# Mutating a minibinder against a Rhodobacterales heme NO-binding domain protein

Target, a heme NO-binding domain-containing protein from Rhodobacterales: MINRALQGFVIETYGKDVWDEVRSVADLRFDEFEAMLRYEDALTLSCFNAVTQVMSLPEISVLEDLGIYLITHPPLDPLRRLLRFGGASFTEFILSLDELAERGRMAIPDIELPEFSVRQIGPDEFEVTAHWSMPGIGGILLGALRAMADDYGALAILNLEPFDGRAERLTITIHDTHHAAGRQFLLAEAGP

Starting design, a 63-residue minibinder: SSEALRAELRRLEFKLEVAQFKEWLYVGPNPSRADTPKGRELRERIEELTEELRELEEEIRAA

The target site combined a largely hydrophobic surface (M1, L76, P78, L79, L82, F85, A107, I108) with the charged residues R4, R81, E32 and E34. The binder laid its first helix across it, while N30 and R33 reached the two glutamates. All structures and binding effects here, however plausible, were computed and not measured.

## 1. E13G

Looking at E13G, the predicted binding verdict was unfavorable. Binder position 13 only grazed target F85 before and after, but binder L25 lost its contact with target M1. Glycine's flexibility may have loosened the first helix. The mutation was dropped.

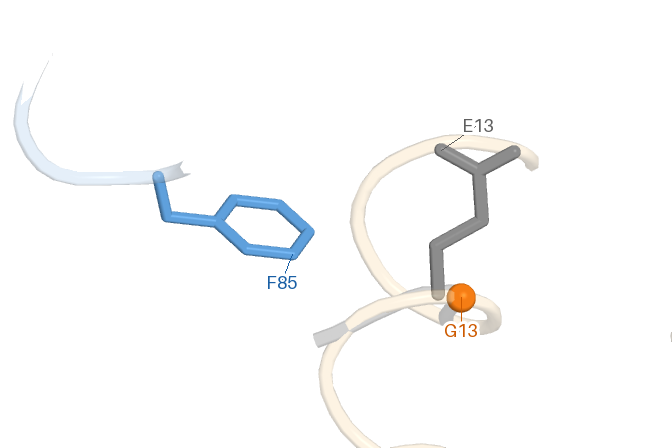
E13G beside target F85, with the old side chain in gray, the new one in orange and target residues in blue. The close-ups each come from a single predicted structure, whose polar contacts are dashed; the text counts only contacts that most of the models share.

## 2. F21Y

Due to F21Y, the modelled interaction was severely undermined. Binder F21 had nestled among target M1, L76, L79, L82 and I108, whereas the tyrosine variant could not be placed reliably. A hydroxyl is costly to bury without a hydrogen-bond partner, which may explain the rejection.

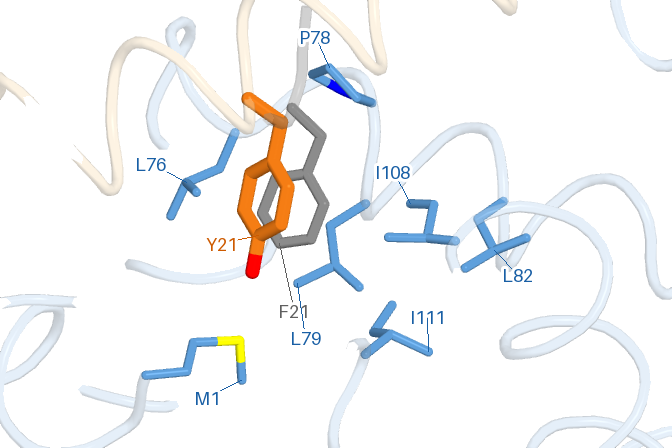
F21Y with target M1, L76, P78, L79, L82, I108 and I111.

## 3. E17Y

The binder bearing E17Y was predicted to stick better than the working design. Binder E17 had lain against target R81 and L82, forming a salt bridge with R81. Tyrosine gave up the bridge, kept both neighbors and added F85. Covering that nonpolar surface with a ring was apparently worth more than the charge pair, and E17Y was carried forward.

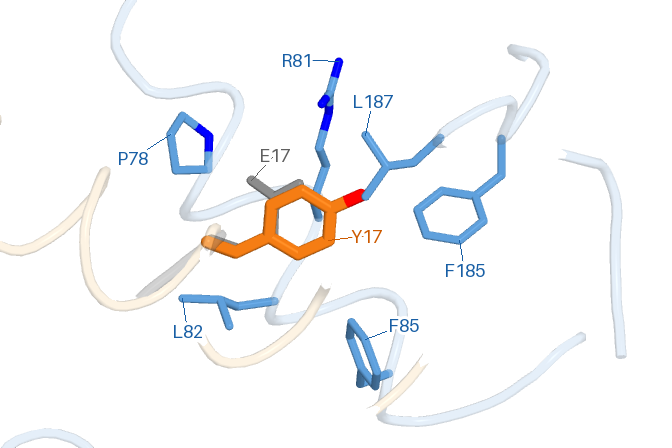
E17Y with target P78, R81, L82, F85, F185 and L187.

## 4. L25M

Variant L25M behaved, in the model, about like the working design. Binder L25 touched target M1 and A35, while the longer methionine kept A35 and traded M1 for M36 and I108. One set of hydrophobic contacts seemed as good as the other, and leucine stayed.

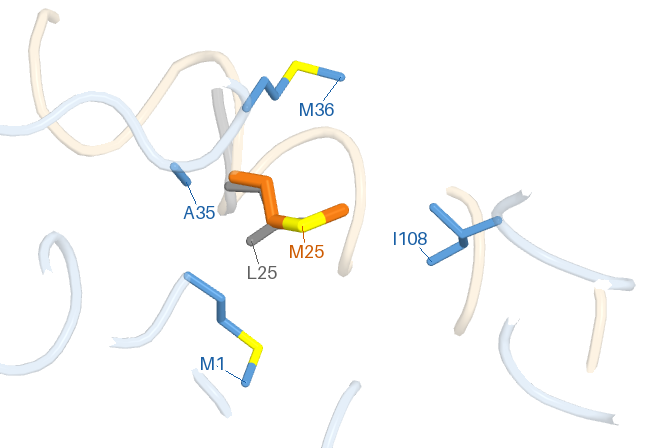
L25M with target M1, A35, M36 and I108.

## 5. F14Y

For F14Y, the computed verdict was neutral. Either ring rested against target L82 and F85, suggesting that binder position 14 had room for a hydroxyl. Elsewhere, binder N30 lost its packing against target E32, and binder R33 no longer sat near the like-charged target R4. F14 was retained.

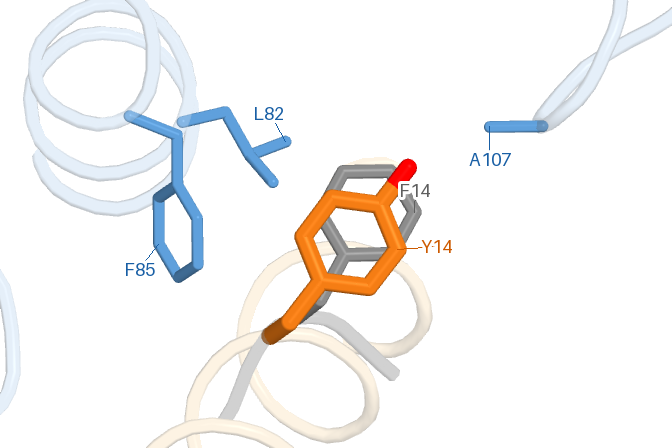
F14Y with target L82, F85 and A107.

## 6. E13K/P29D/E57R

With E13K/P29D/E57R, the predicted interaction was reinforced. Binder K13 brushed target F85 just as glutamate had. Binder P29 had leaned on target R4, but aspartate found no lasting partner, and position 57, in the third helix, had none before or after.

These contacts did not explain the gain. Altered charge or loop behavior could have contributed, but no mutation could be credited alone. All three joined E17Y in the working design.

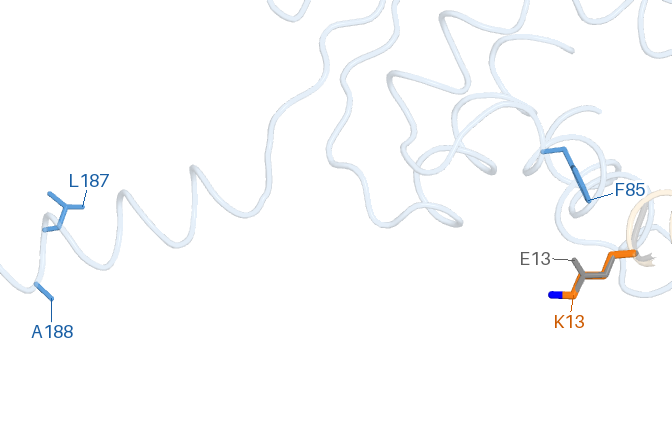
E13K with target F85, L187 and A188.

## 7. L25M

The binder bearing L25M was expected to hold on about as well as the updated working design. Binder L25 now reached target I108 as well as M1 and A35, so methionine simply exchanged M1 for M36. As in round 4, either hydrophobic side chain appeared adequate, and leucine stayed.

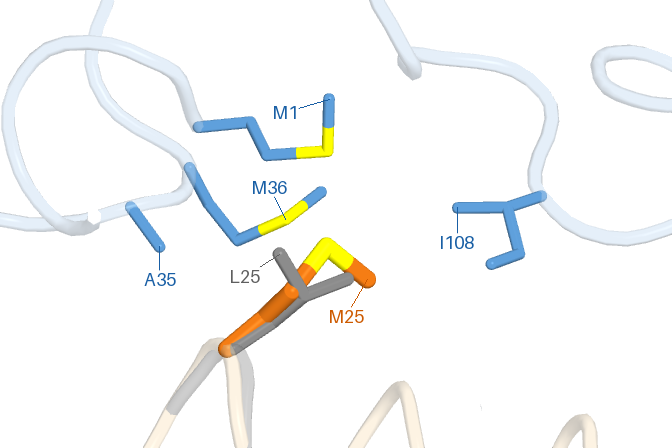
L25M with target M1, A35, M36 and I108.

## 8. Y17M/L25A/R33S

Variant Y17M/L25A/R33S was modelled as a badly compromised binder, with no trustworthy bound arrangement. It removed the ring that lay against target R81, L82 and F85, and shortened the leucine contacting target M1, A35 and I108. Binder R33 had by then only skimmed target E32 and E34. Lost hydrophobic packing was a plausible cause, though the effects could not be separated. None was kept.

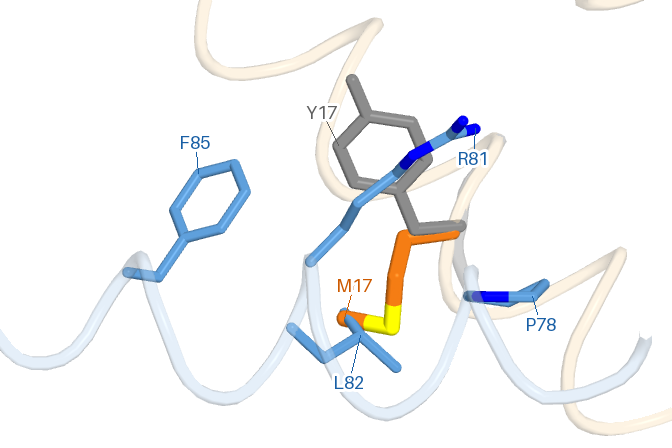
Y17M with target P78, R81, L82 and F85.

## 9. V18A

Looking at V18A, the predicted verdict was neutral. The smaller side chain kept target A107 but lost L82, while binder F14 picked up target M106. That contact may have compensated, or valine's extra bulk may have mattered little. The working design kept V18.

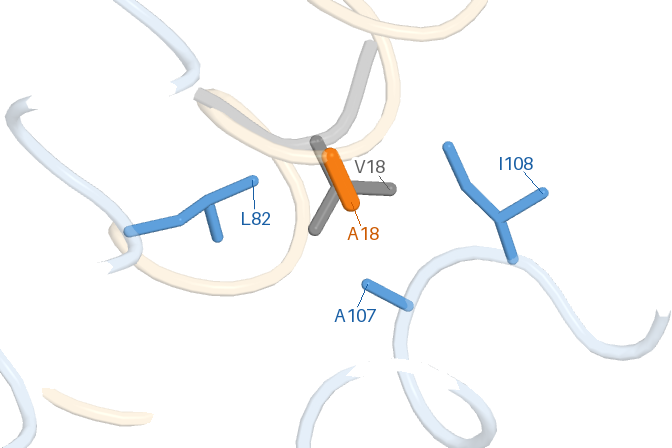
V18A with target L82, A107 and I108.

## 10. K13E/Y26P/R33N

Due to K13E/Y26P/R33N, the computed interaction was greatly weakened, and the binder's placement became uncertain. The original side chains had made only glancing contacts: K13 with target F85, Y26 with R4, and R33 with E32 and E34.

Proline lacks a backbone NH and could have distorted the end of the first helix, next to binder W24 and L25. However, the set also undid part of round 6, so the blame remained unresolved. It was discarded.

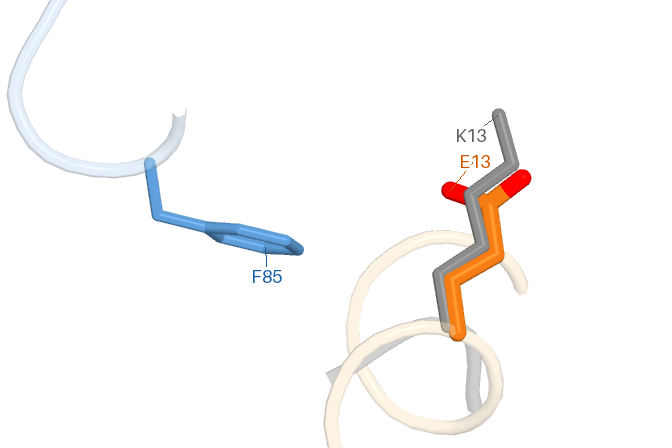
K13E with target F85.

## 11. R10F/F21I/N30E

The binder bearing R10F/F21I/N30E was predicted to stick less well than the working design. At binder position 10, phenylalanine turned a faint touch on target F85 into packing against F85 and L187. At 21, isoleucine kept target L79 and I108 and added P78, but lost M1, L76, L82 and I111. At 30, the hydrogen bond to target E32 disappeared, perhaps because two glutamates repel.

Binder Y17 also gained target P78, V18 gained I108, and W24 lost P75. A less well filled pocket and the missing hydrogen bond may have outweighed the additions. The set was not adopted.

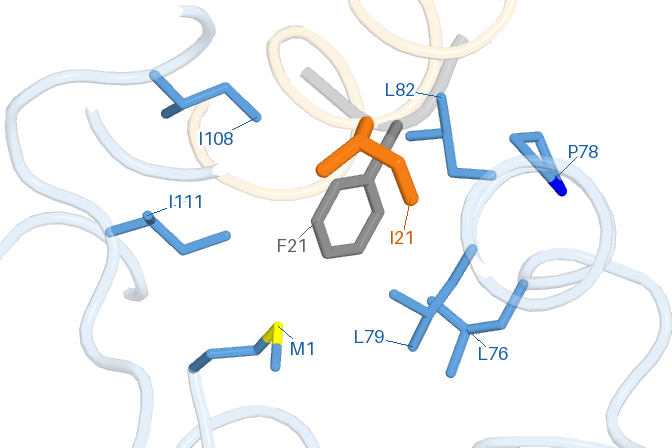
F21I with target M1, L76, P78, L79, L82, I108 and I111.

## 12. R6E

Variant R6E was computed to be roughly equivalent to the working design. Neither side chain at binder position 6 engaged the target consistently, which probably explained why reversing the charge mattered so little. R6 remained.

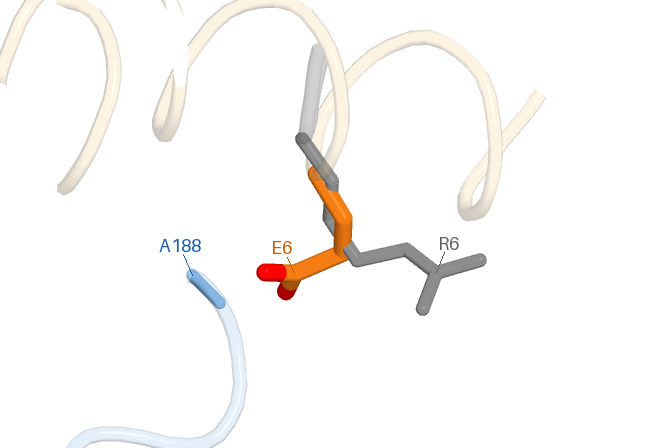
R6E with target A188.

## 13. Y17F/L25D/R33K

For Y17F/L25D/R33K, the predicted verdict was strongly unfavorable, and no dependable complex emerged. Y17F preserved the ring that had faced target R81, L82 and F85, and R33K preserved the positive charge near E32 and E34. L25D put a carboxylate where leucine had met the nonpolar target M1, A35 and I108. That made it the likeliest culprit, although it was not tested alone. All three were dropped.

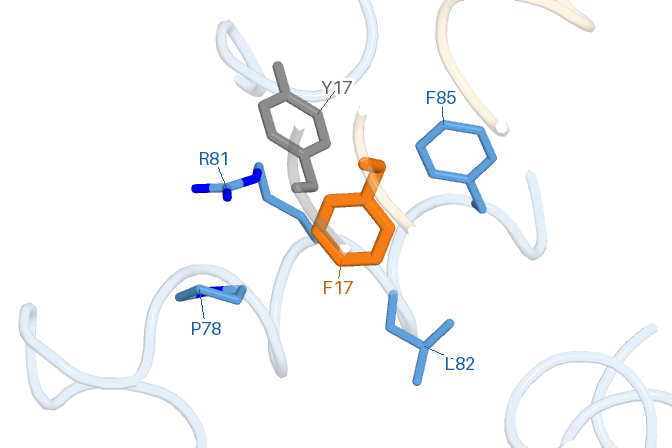
Y17F with target P78, R81, L82 and F85.

## 14. Q20F

With Q20F, the modelled interaction was heavily undermined. Binder Q20 had rested against target P78, but the phenylalanine variant had no convincing docked position. The rigid ring may have been too bulky where a flexible, polar side chain had fitted, though no new contacts were available to confirm this. Glutamine stayed.

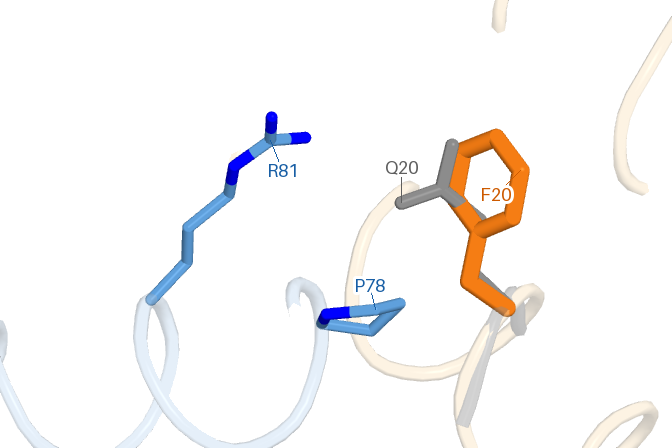
Q20F with target P78 and R81.

## 15. R10E/F21L/L25Y

The binder bearing R10E/F21L/L25Y was expected to stick far worse than the working design, and its binding mode was unresolved. Binder R10 had only grazed target F85, but F21 and L25 had both packed against target M1 and I108. Losing the ring at 21 while adding a larger one at 25 may have spoiled their joint fit, although neither effect was isolated. The set was rejected.

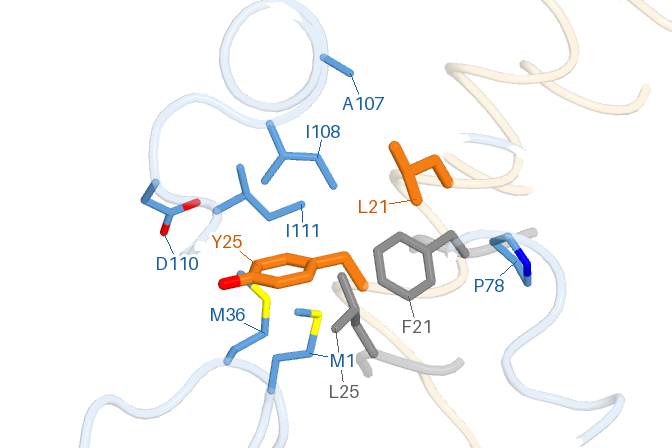
F21L and L25Y with target M1, M36, P78, A107, I108, D110 and I111.

## The final design and what the target wants

The best design came from round 6 and carried E13K/E17Y/P29D/E57R. It was predicted to bind far better than the start, with a confidently modelled interface.

Final sequence: SSEALRAELRRLKFKLYVAQFKEWLYVGDNPSRADTPKGRELRERIEELTEELRELREEIRAA

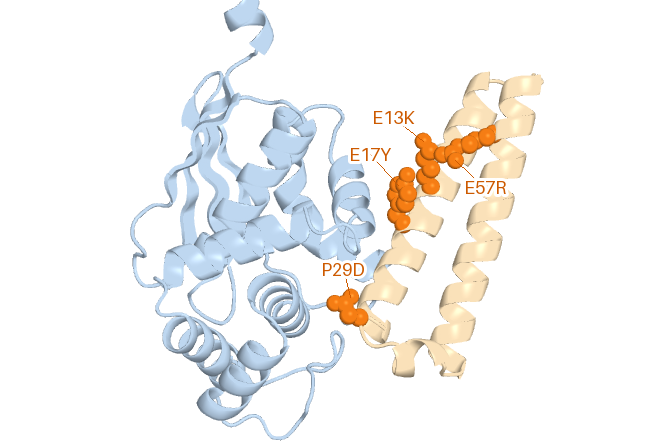
The final complex, with the target in pale blue, the binder in pale orange and side chains that differ from the start as orange spheres.

The predictions favored a hydrophobic, aromatic-rich face on the binder's first helix. At its center was F21, among target M1, L76, L79, L82, I108 and I111, and every variant replacing it fared worse. Tyrosine at 17, covering target R81, L82 and F85, was the only single mutation that helped. Position 14 accepted phenylalanine or tyrosine, 18 valine or alanine, and 25 leucine or methionine.

Binder W24 lay against target R4, A5, P75 and L76 and made a backbone hydrogen bond with R4, while binder K22 rested on target I108. Neither was varied. Binder Q20 against target P78 and N30, hydrogen-bonded to target E32, completed the interface.

The predictions argued against a hydroxyl at binder position 21, phenylalanine at 20 and glycine at 13. More tentatively, because these came only in combinations, they disfavored aliphatic replacements at 17 or 21, a tiny, charged or aromatic residue at 25, proline at 26 and glutamate at 30.